Student: The target is the HTH-type transcriptional repressor CzrA from Arachnia, with this sequence: MDGVPAARISDYEPVSALFKALANPVRAAIVHLLSDRERTVGQLVEALGLPQPLVSQHLRVLRGALMVATRRQGQEIWYSVCDQHVAHILGDAMKHTQEGKHDHDH

The starting design is an 82-residue minibinder: SRIERLRAVEEELLALVDEYFASGGGSAEDVVERIRRRLAEIGDDDEEFYADLAQLLNQGSPENVRQFVRLYMESLIEQAEQ

The two are predicted to dock like this:
Amino acid sequence: MDGVPAARISDYEPVSALFKALANPVRAAIVHLLSDRERTVGQLVEALGLPQPLVSQHLRVLRGALMVATRRQGQEIWYSVCDQHVAHILGDAMKHTQEGKHDHDH
Amino acid sequence: SRIERLRAVEEELLALVDEYFASGGGSAEDVVERIRRRLAEIGDDDEEFYADLAQLLNQGSPENVRQFVRLYMESLIEQAEQ
């Protein structure tokens, strides 16, 4: 006990769910785009270059995983990231994959 | 289990999508109706999904349609897990 901290596995379920929700390139891109500001579905569609039904369905997955929240303003629904730490984790993961790529290329 | 059944349904729907594109893009309405019947057998009925599916089939991107179907089924599986 003294040399090894105790760990409750259930404490890791929320972070596991976070990574499961991000295990898709489109969803990772959506979370990244939402990291600096709120956006509407139309803005995400424009940024991703994907059909609106596909973007909307990805957002439903993220919302069901409690990764994004919505706010109604006027006629628009605005999406945001629920947890600001996700943006940093995603950014670090992207940086890691690029460093690994450069290390093995060439 | 219900999750295993939903995963089997997902495989069936993806096969219908693959058949559509392999046939050179036959009738989008026909494949949507076949998918609707299969989902109705498991108690699912979402008119917005079928309208969106038809739109994506007519746009002719197999990967987009497959992803859309997988995502829809993932949402049903997650609802069943709750």
């Amino acid at each position: 006990m003294d040399g090894v901290p105790a760990a409750r596995i259930s404490d890791y379920e929320p972070v596991s769910a976070l990574f499961k929700a991000l295990a898709n390139p489109v969803r990772a891109a959506i979370v990244h785009l939402l990291s600096d500001r709120e956006r509407t579905v139309g803005q995400l569609v424009e940024a991703l270059g994907l059909p609106q039904p596909l973007v909307s369905q990805h957002l439903r997955v993220l919302r069901g995983a409690l990764m994004v929240a919505t706010r109604r303003q006027g006629q628009e629904i605005w999406y945001s990231v629920c947890d600001q730490h996700v943006a940093h984790i995603l950014g670090d993961a992207m940086k890691h994959t690029q460093e690994g790529k450069h290390d093995h290329d060439h | 289990s219900r999750i295993e059944r939903l995963r089997a349904v997902e495989e069936e729907l993806l096969a219908l999508v693959d058949e559509y594109f392999a046939s050179g893009g036959g009738s989008a309405e026909d494949v949507v109706e076949r998918i609707r019947r299969r989902l109705a057998e498991i108690g699912d009925d979402d008119e917005e999904f079928y309208a969106d599916l038809a739109q994506l089939l007519n746009q002719g991107s197999p990967e987009n349609v497959r992803q859309f179907v997988r995502l829809y089924m993932e949402s049903l599986i997650e609802q069943a897990e709750q």

What is the site like?

Tutor: The target offers a loop, G49, L50 and P51, along with the helical residues K20, R27, P53, L54, S56, Q57, H58, R60 and V61. Its prolines and leucines provide nonpolar surface among polar and basic neighbours. The binder meets it with helices 3 and 4 and a loop. The structures are predicted, and every effect on binding comes from a computed interface score rather than a measurement. Each candidate is built from the best design so far, the reference, and compared with it.

Student: In binder helix 4, L71 rests against the target's Q57 and H58. What does L to F at position 71 do?

Tutor: It ranks worse than the starting design, and no reliable pose emerges. A rigid ring may fit this spot less well than leucine's smaller, branched side chain.

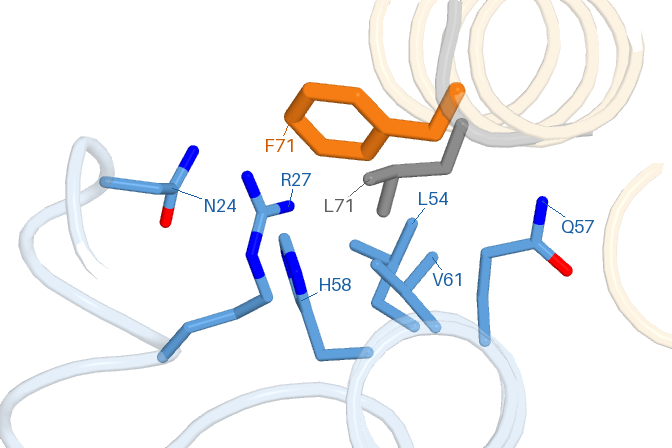
L to F at position 71, with the old side chain gray, the new one orange, and target residues including Q57 and H58 blue. Dashes in these pictures mark polar contacts in a single prediction; the text follows the consensus of the predictions, so the two can differ.

Student: On the same helix, F68 packs against the target's P53, L54 and Q57. How about F to Q at position 68?

Tutor: That candidate is inferior by the score. Its placement is uncertain, but a polar amide probably cannot replace a broad nonpolar ring over proline and leucine.

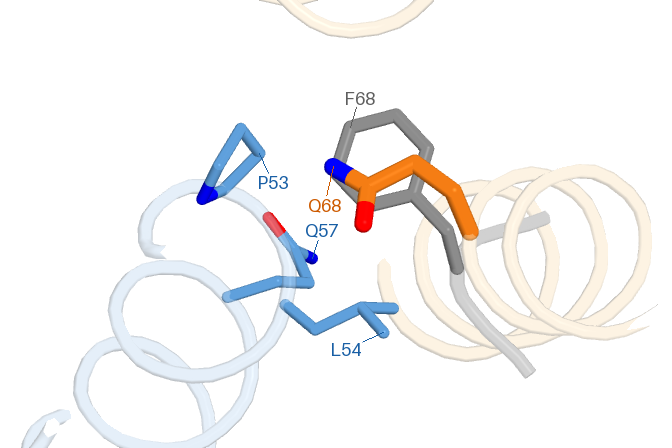
F to Q at position 68, beside target P53, L54 and Q57.

Student: In binder helix 3, L56 touches the target's P51 and P53. And L to F at position 56?

Tutor: It ranks worse, with no dependable pose to inspect. Both residues are hydrophobic, so size or shape may be the trouble.

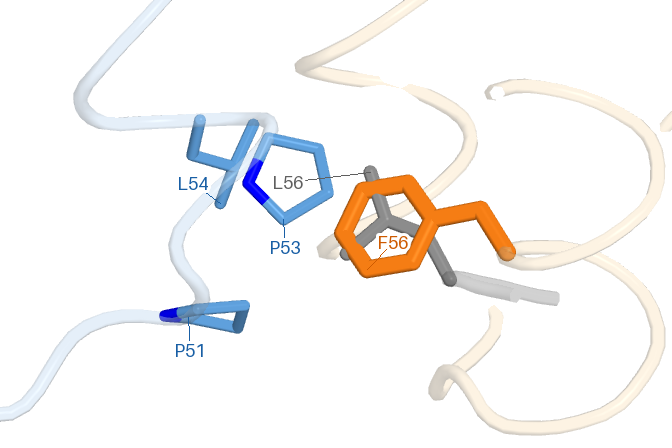
L to F at position 56, near target P51, P53 and L54.

Student: E74, in binder helix 4, has no steady target contact. What comes of E to L at position 74?

Tutor: The ranking hardly moves, so the swap is left behind. Leucine finds no steady partner either, which may be why, although binder N64 gains contact with target P51.

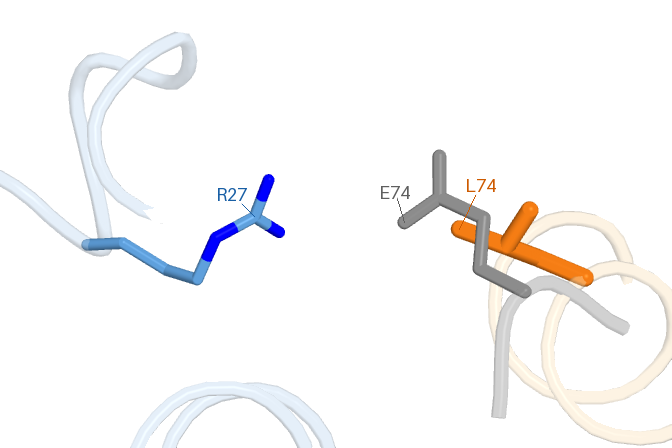
E to L at position 74, with target R27.

Student: Back at the leucine lying against target Q57 and H58, what about L to R at position 71?

Tutor: By the score, it is inferior. The pose is unresolved, though a long, positive side chain plausibly makes a poor substitute for compact nonpolar packing at a site already rich in basic residues.

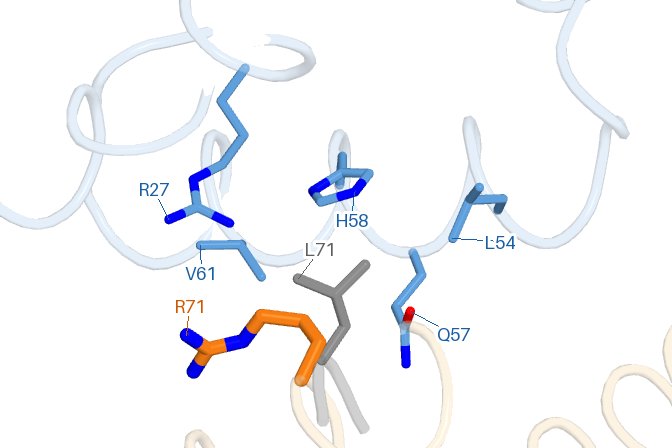
L to R at position 71, among target R27, Q57 and H58.

Student: And F to K at position 68, replacing the ring that covers target P53, L54 and Q57?

Tutor: This ranks worse and cannot be placed with confidence. Lysine has a hydrocarbon stem, but it is flexible and charged, and presumably lacks the flat face this patch suits.

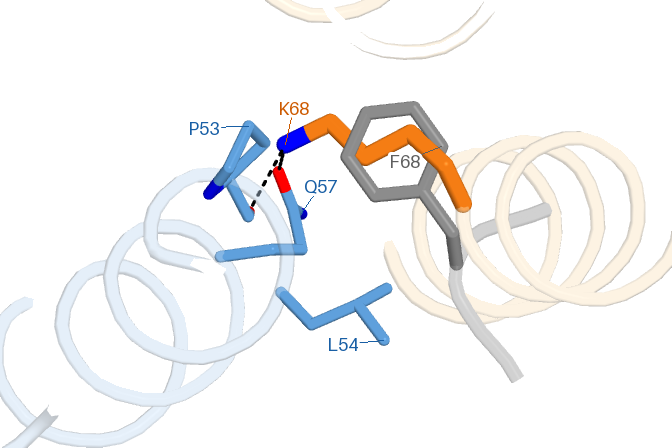
F to K at position 68, with target P53, L54 and Q57.

Student: Q67, in binder helix 4, only grazes the target's V26, L54 and H58. How does Q to W at position 67 fare?

Tutor: It ranks worse than the reference. There is no trustworthy pose, but tryptophan may be too bulky for this edge of the interface.

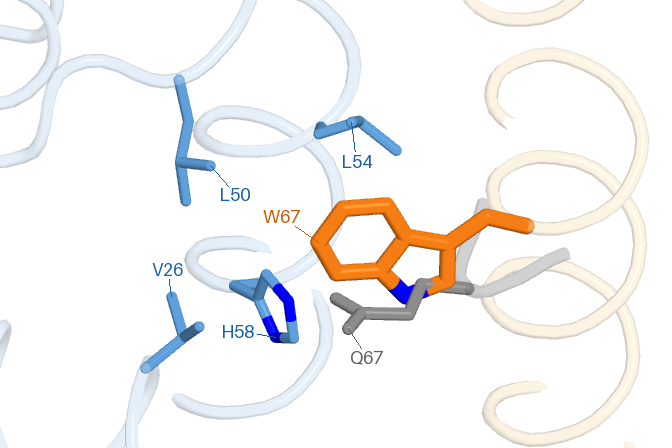
Q to W at position 67, near target V26, L50, L54 and H58.

Student: N64, also in helix 4, leans on target L54. What happens with N to K at position 64?

Tutor: The score rates it inferior, and the prediction settles on no clear arrangement. Perhaps a charge is unwelcome beside that nonpolar leucine.

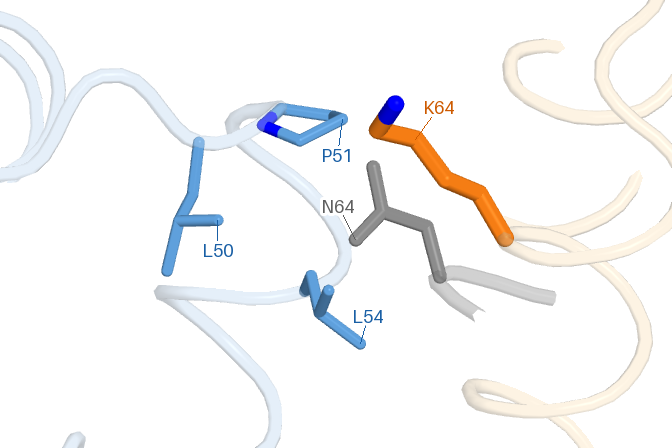
N to K at position 64, beside target L50, P51 and L54.

Student: Suppose that asparagine on target L54 changes another way, N to L at position 64?

Tutor: The candidate ranks about level and is not kept. Leucine contacts target P51 instead of L54, so it may merely trade one contact for another.

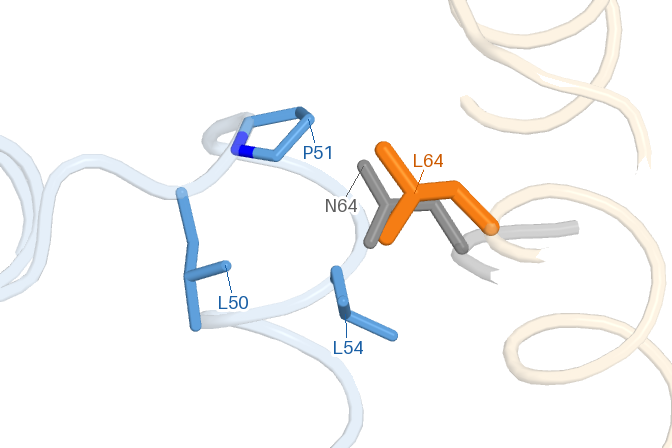
N to L at position 64, with target L50, P51 and L54.

Student: What about F to H at position 68, where the binder meets target P53, L54 and Q57?

Tutor: It is inferior by the score, without a reliable pose. Histidine is aromatic but smaller and more polar. Taken with glutamine and lysine, it suggests that phenylalanine's hydrophobic surface matters here.

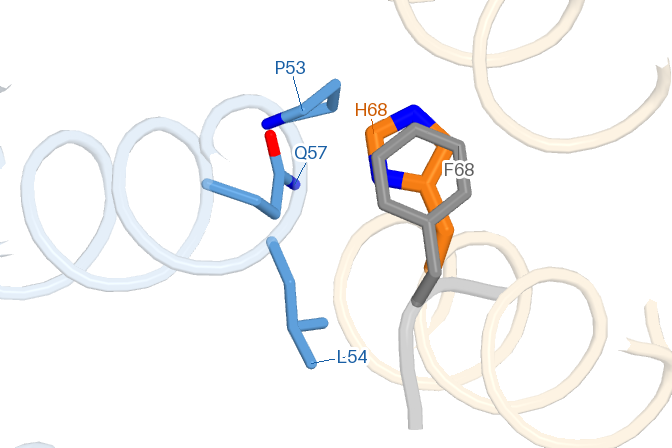
H replacing F at position 68, near target P53, L54 and Q57.

Student: And Q to M at position 67, where glutamine brushes target V26, L54 and H58?

Tutor: The score is essentially unchanged, and the reference stays. Flexible methionine may be easier to accommodate than tryptophan, but its pose is also uncertain, so contacts cannot explain the result.

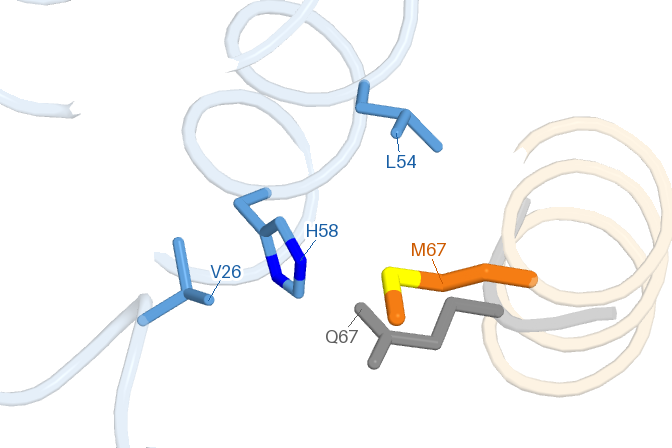
Q to M at position 67, beside target V26, L54 and H58.

Student: The binder's loop residue D46 forms a salt bridge with target R60, while its L56 sits on target P51 and P53. What if D to E at position 46 comes with L to Q at position 56?

Tutor: Together they rank worse, and the binder's placement is unclear. Glutamate's extra length could disturb the salt bridge, or glutamine could spoil the nonpolar packing on the prolines. Neither swap can be singled out.

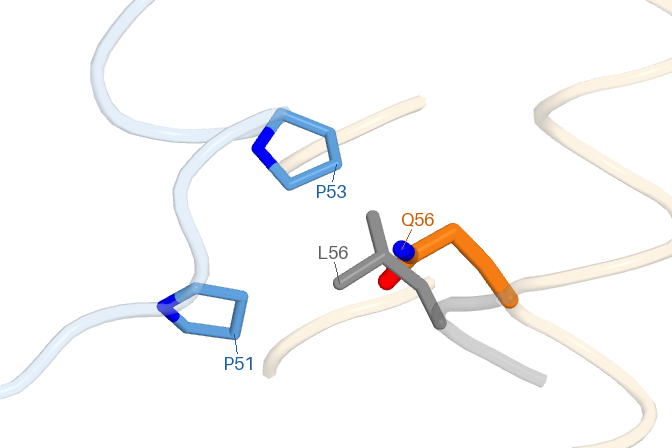
L to Q at position 56, with target P51 and P53.

Student: Returning to the glutamine that skims target V26, L54 and H58, how is Q to L at position 67?

Tutor: It roughly ties, so the starting design remains the reference. Leucine just brushes target L54. Elsewhere, binder E78 and E81 gain salt bridges to target K20, with E78 also packing against it. Such pairs may add little if water competes for their charges.

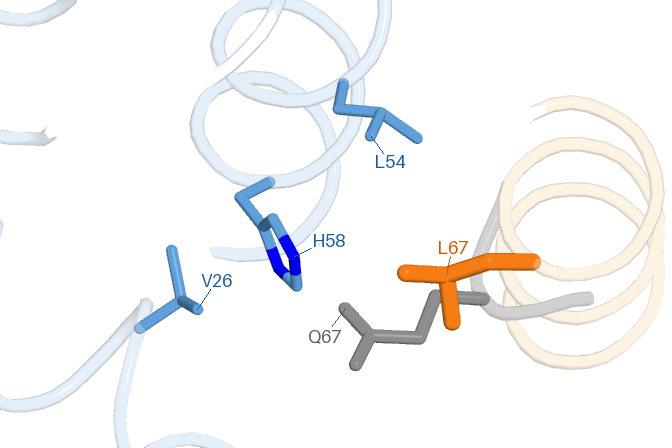
Q to L at position 67, near target V26, L54 and H58.

Student: What does N to Y at position 64 do, replacing the asparagine against target L54?

Tutor: It is superior by the score and becomes the reference. Tyrosine holds the contact with target L54 and extends to L50 and P51 in the loop. Its broad ring seems to span a nonpolar patch that asparagine and leucine only partly cover, without bringing lysine's charge.

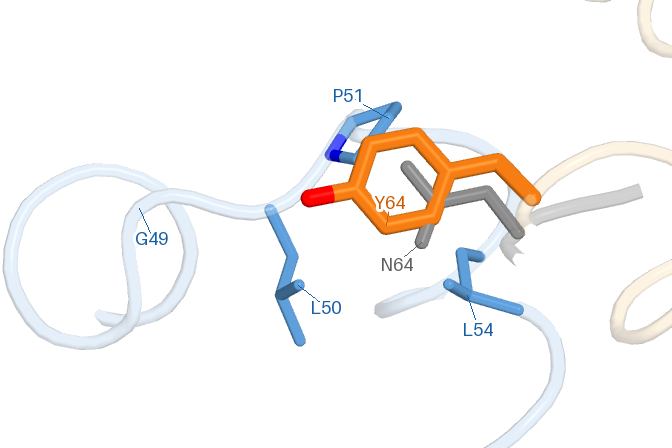
N to Y at position 64, among target G49, L50, P51 and L54.

Student: With Y64 in the binder, what about L to Y at position 71, the leucine on target Q57 and H58?

Tutor: That ranks worse than the new reference. Tyrosine hydrogen-bonds to target N24 and packs against H58, and binder F68 gains a backbone hydrogen bond to target Q57. However, position 71 no longer packs against Q57. The new bonds apparently fail to repay the loss of leucine's fit.

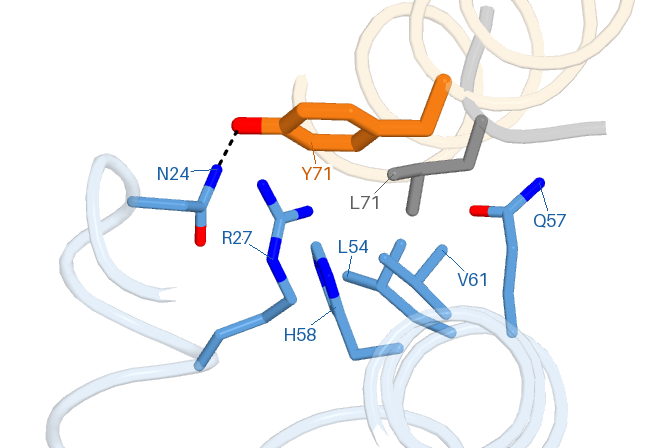
L to Y at position 71, with target N24, Q57 and H58.

Student: Q55, in binder helix 3, lies against target P53. How does Q to V at position 55 do?

Tutor: It makes no real difference to the ranking and is not carried forward. Valine scarcely reaches P53, suggesting that glutamine's contact there contributes little.

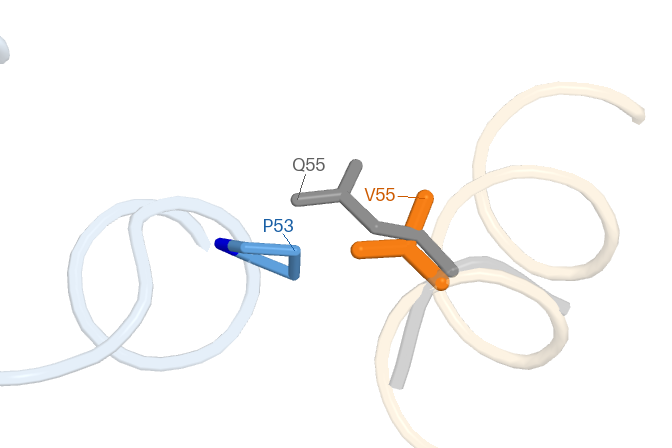
Q to V at position 55, beside target P53.

Student: Binder Q55 contacts target P53, and S75, in binder helix 4, lightly touches target Q57. What of Q to T at position 55 together with S to D at position 75?

Tutor: The pair ranks better, and both swaps join Y64 in the reference. Threonine retains the packing on target P53, while aspartate now rests against target V61. A negative charge might suit this basic site, but no salt bridge appears for D75, and the credit cannot be divided between the swaps.

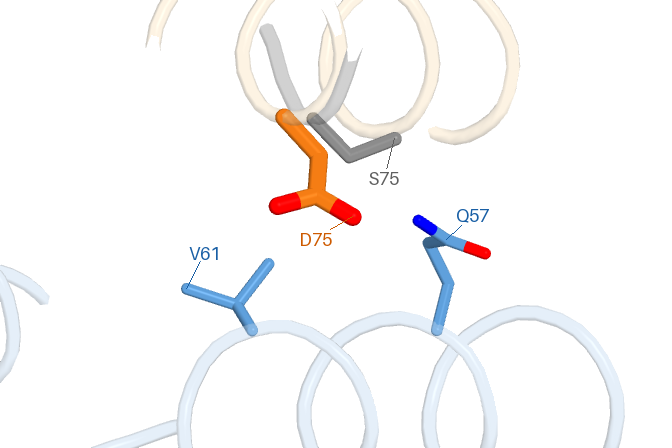
S to D at position 75, near target Q57 and V61.

Student: In this reference, binder Q67 packs against target L54. What follows from Q to A at position 67?

Tutor: The two rank about equally, so glutamine stays. Alanine makes only a glancing contact with L54, which implies that the longer side chain is dispensable.

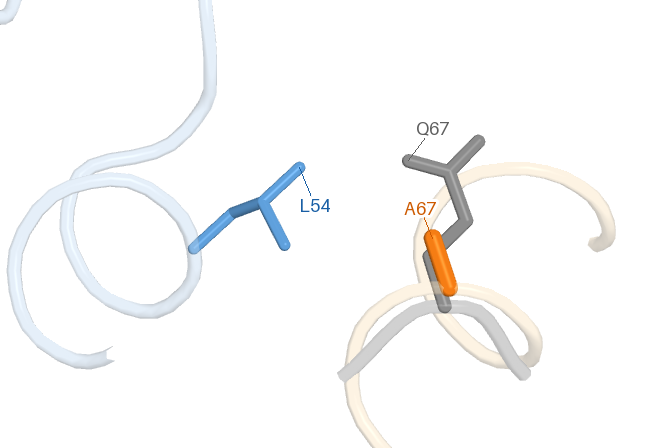
Q to A at position 67, with target L54.

Student: D52, in binder helix 3, sits against target P53. And D to G at position 52?

Tutor: This candidate is superior by the score and becomes the reference. Glycine hardly touches P53, and binder Q67 loses its packing on target L54, so the contacts do not explain the gain. Removing a charge beside the nonpolar proline might help, or the helix might settle differently.

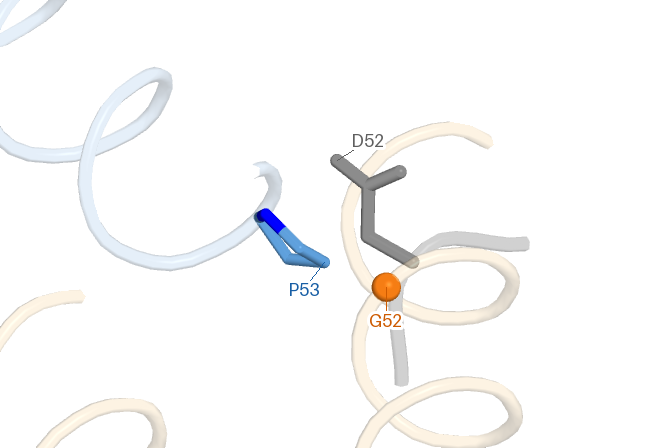
D to G at position 52, beside target P53.

Student: Which design is best overall?

Tutor: The one carrying G52, T55, Y64 and D75. It ranks far better than the start, and its interface is predicted with confidence. Its sequence is: SRIERLRAVEEELLALVDEYFASGGGSAEDVVERIRRRLAEIGDDDEEFYAGLATLLNQGSPEYVRQFVRLYMEDLIEQAEQ

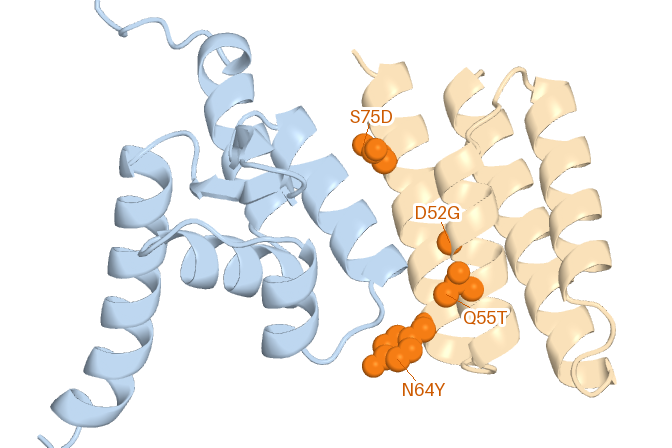
The whole final complex, with the target pale blue, the binder pale orange, and side chains that differ from the start as orange spheres.

Student: So what does this target want from a binder?

Tutor: The predictions favor well-fitted nonpolar cover over the target's L50, P51, P53 and L54, continuing onto Q57 and H58. On the binder, that means a broad aromatic ring at 64, tyrosine here, a hydrophobic ring at 68, and leucines at 56 and 71.

Around that core, the favored design keeps D46 paired with target R60, though that bridge is never tested alone. It has T55 against target P53 and D75 against target V61, supported only as a pair, and glycine rather than aspartate at 52. Binder position 67 accepts methionine, leucine or alanine without gain, and leucine at 74 adds nothing evident.

The predictions argue against polar or charged replacements at 68, aromatic rings or arginine at 71, phenylalanine at 56, lysine at 64 and tryptophan at 67. They favor widening the packing at the target's loop while preserving the existing core, and they do not reliably reward extra hydrogen bonds or salt bridges.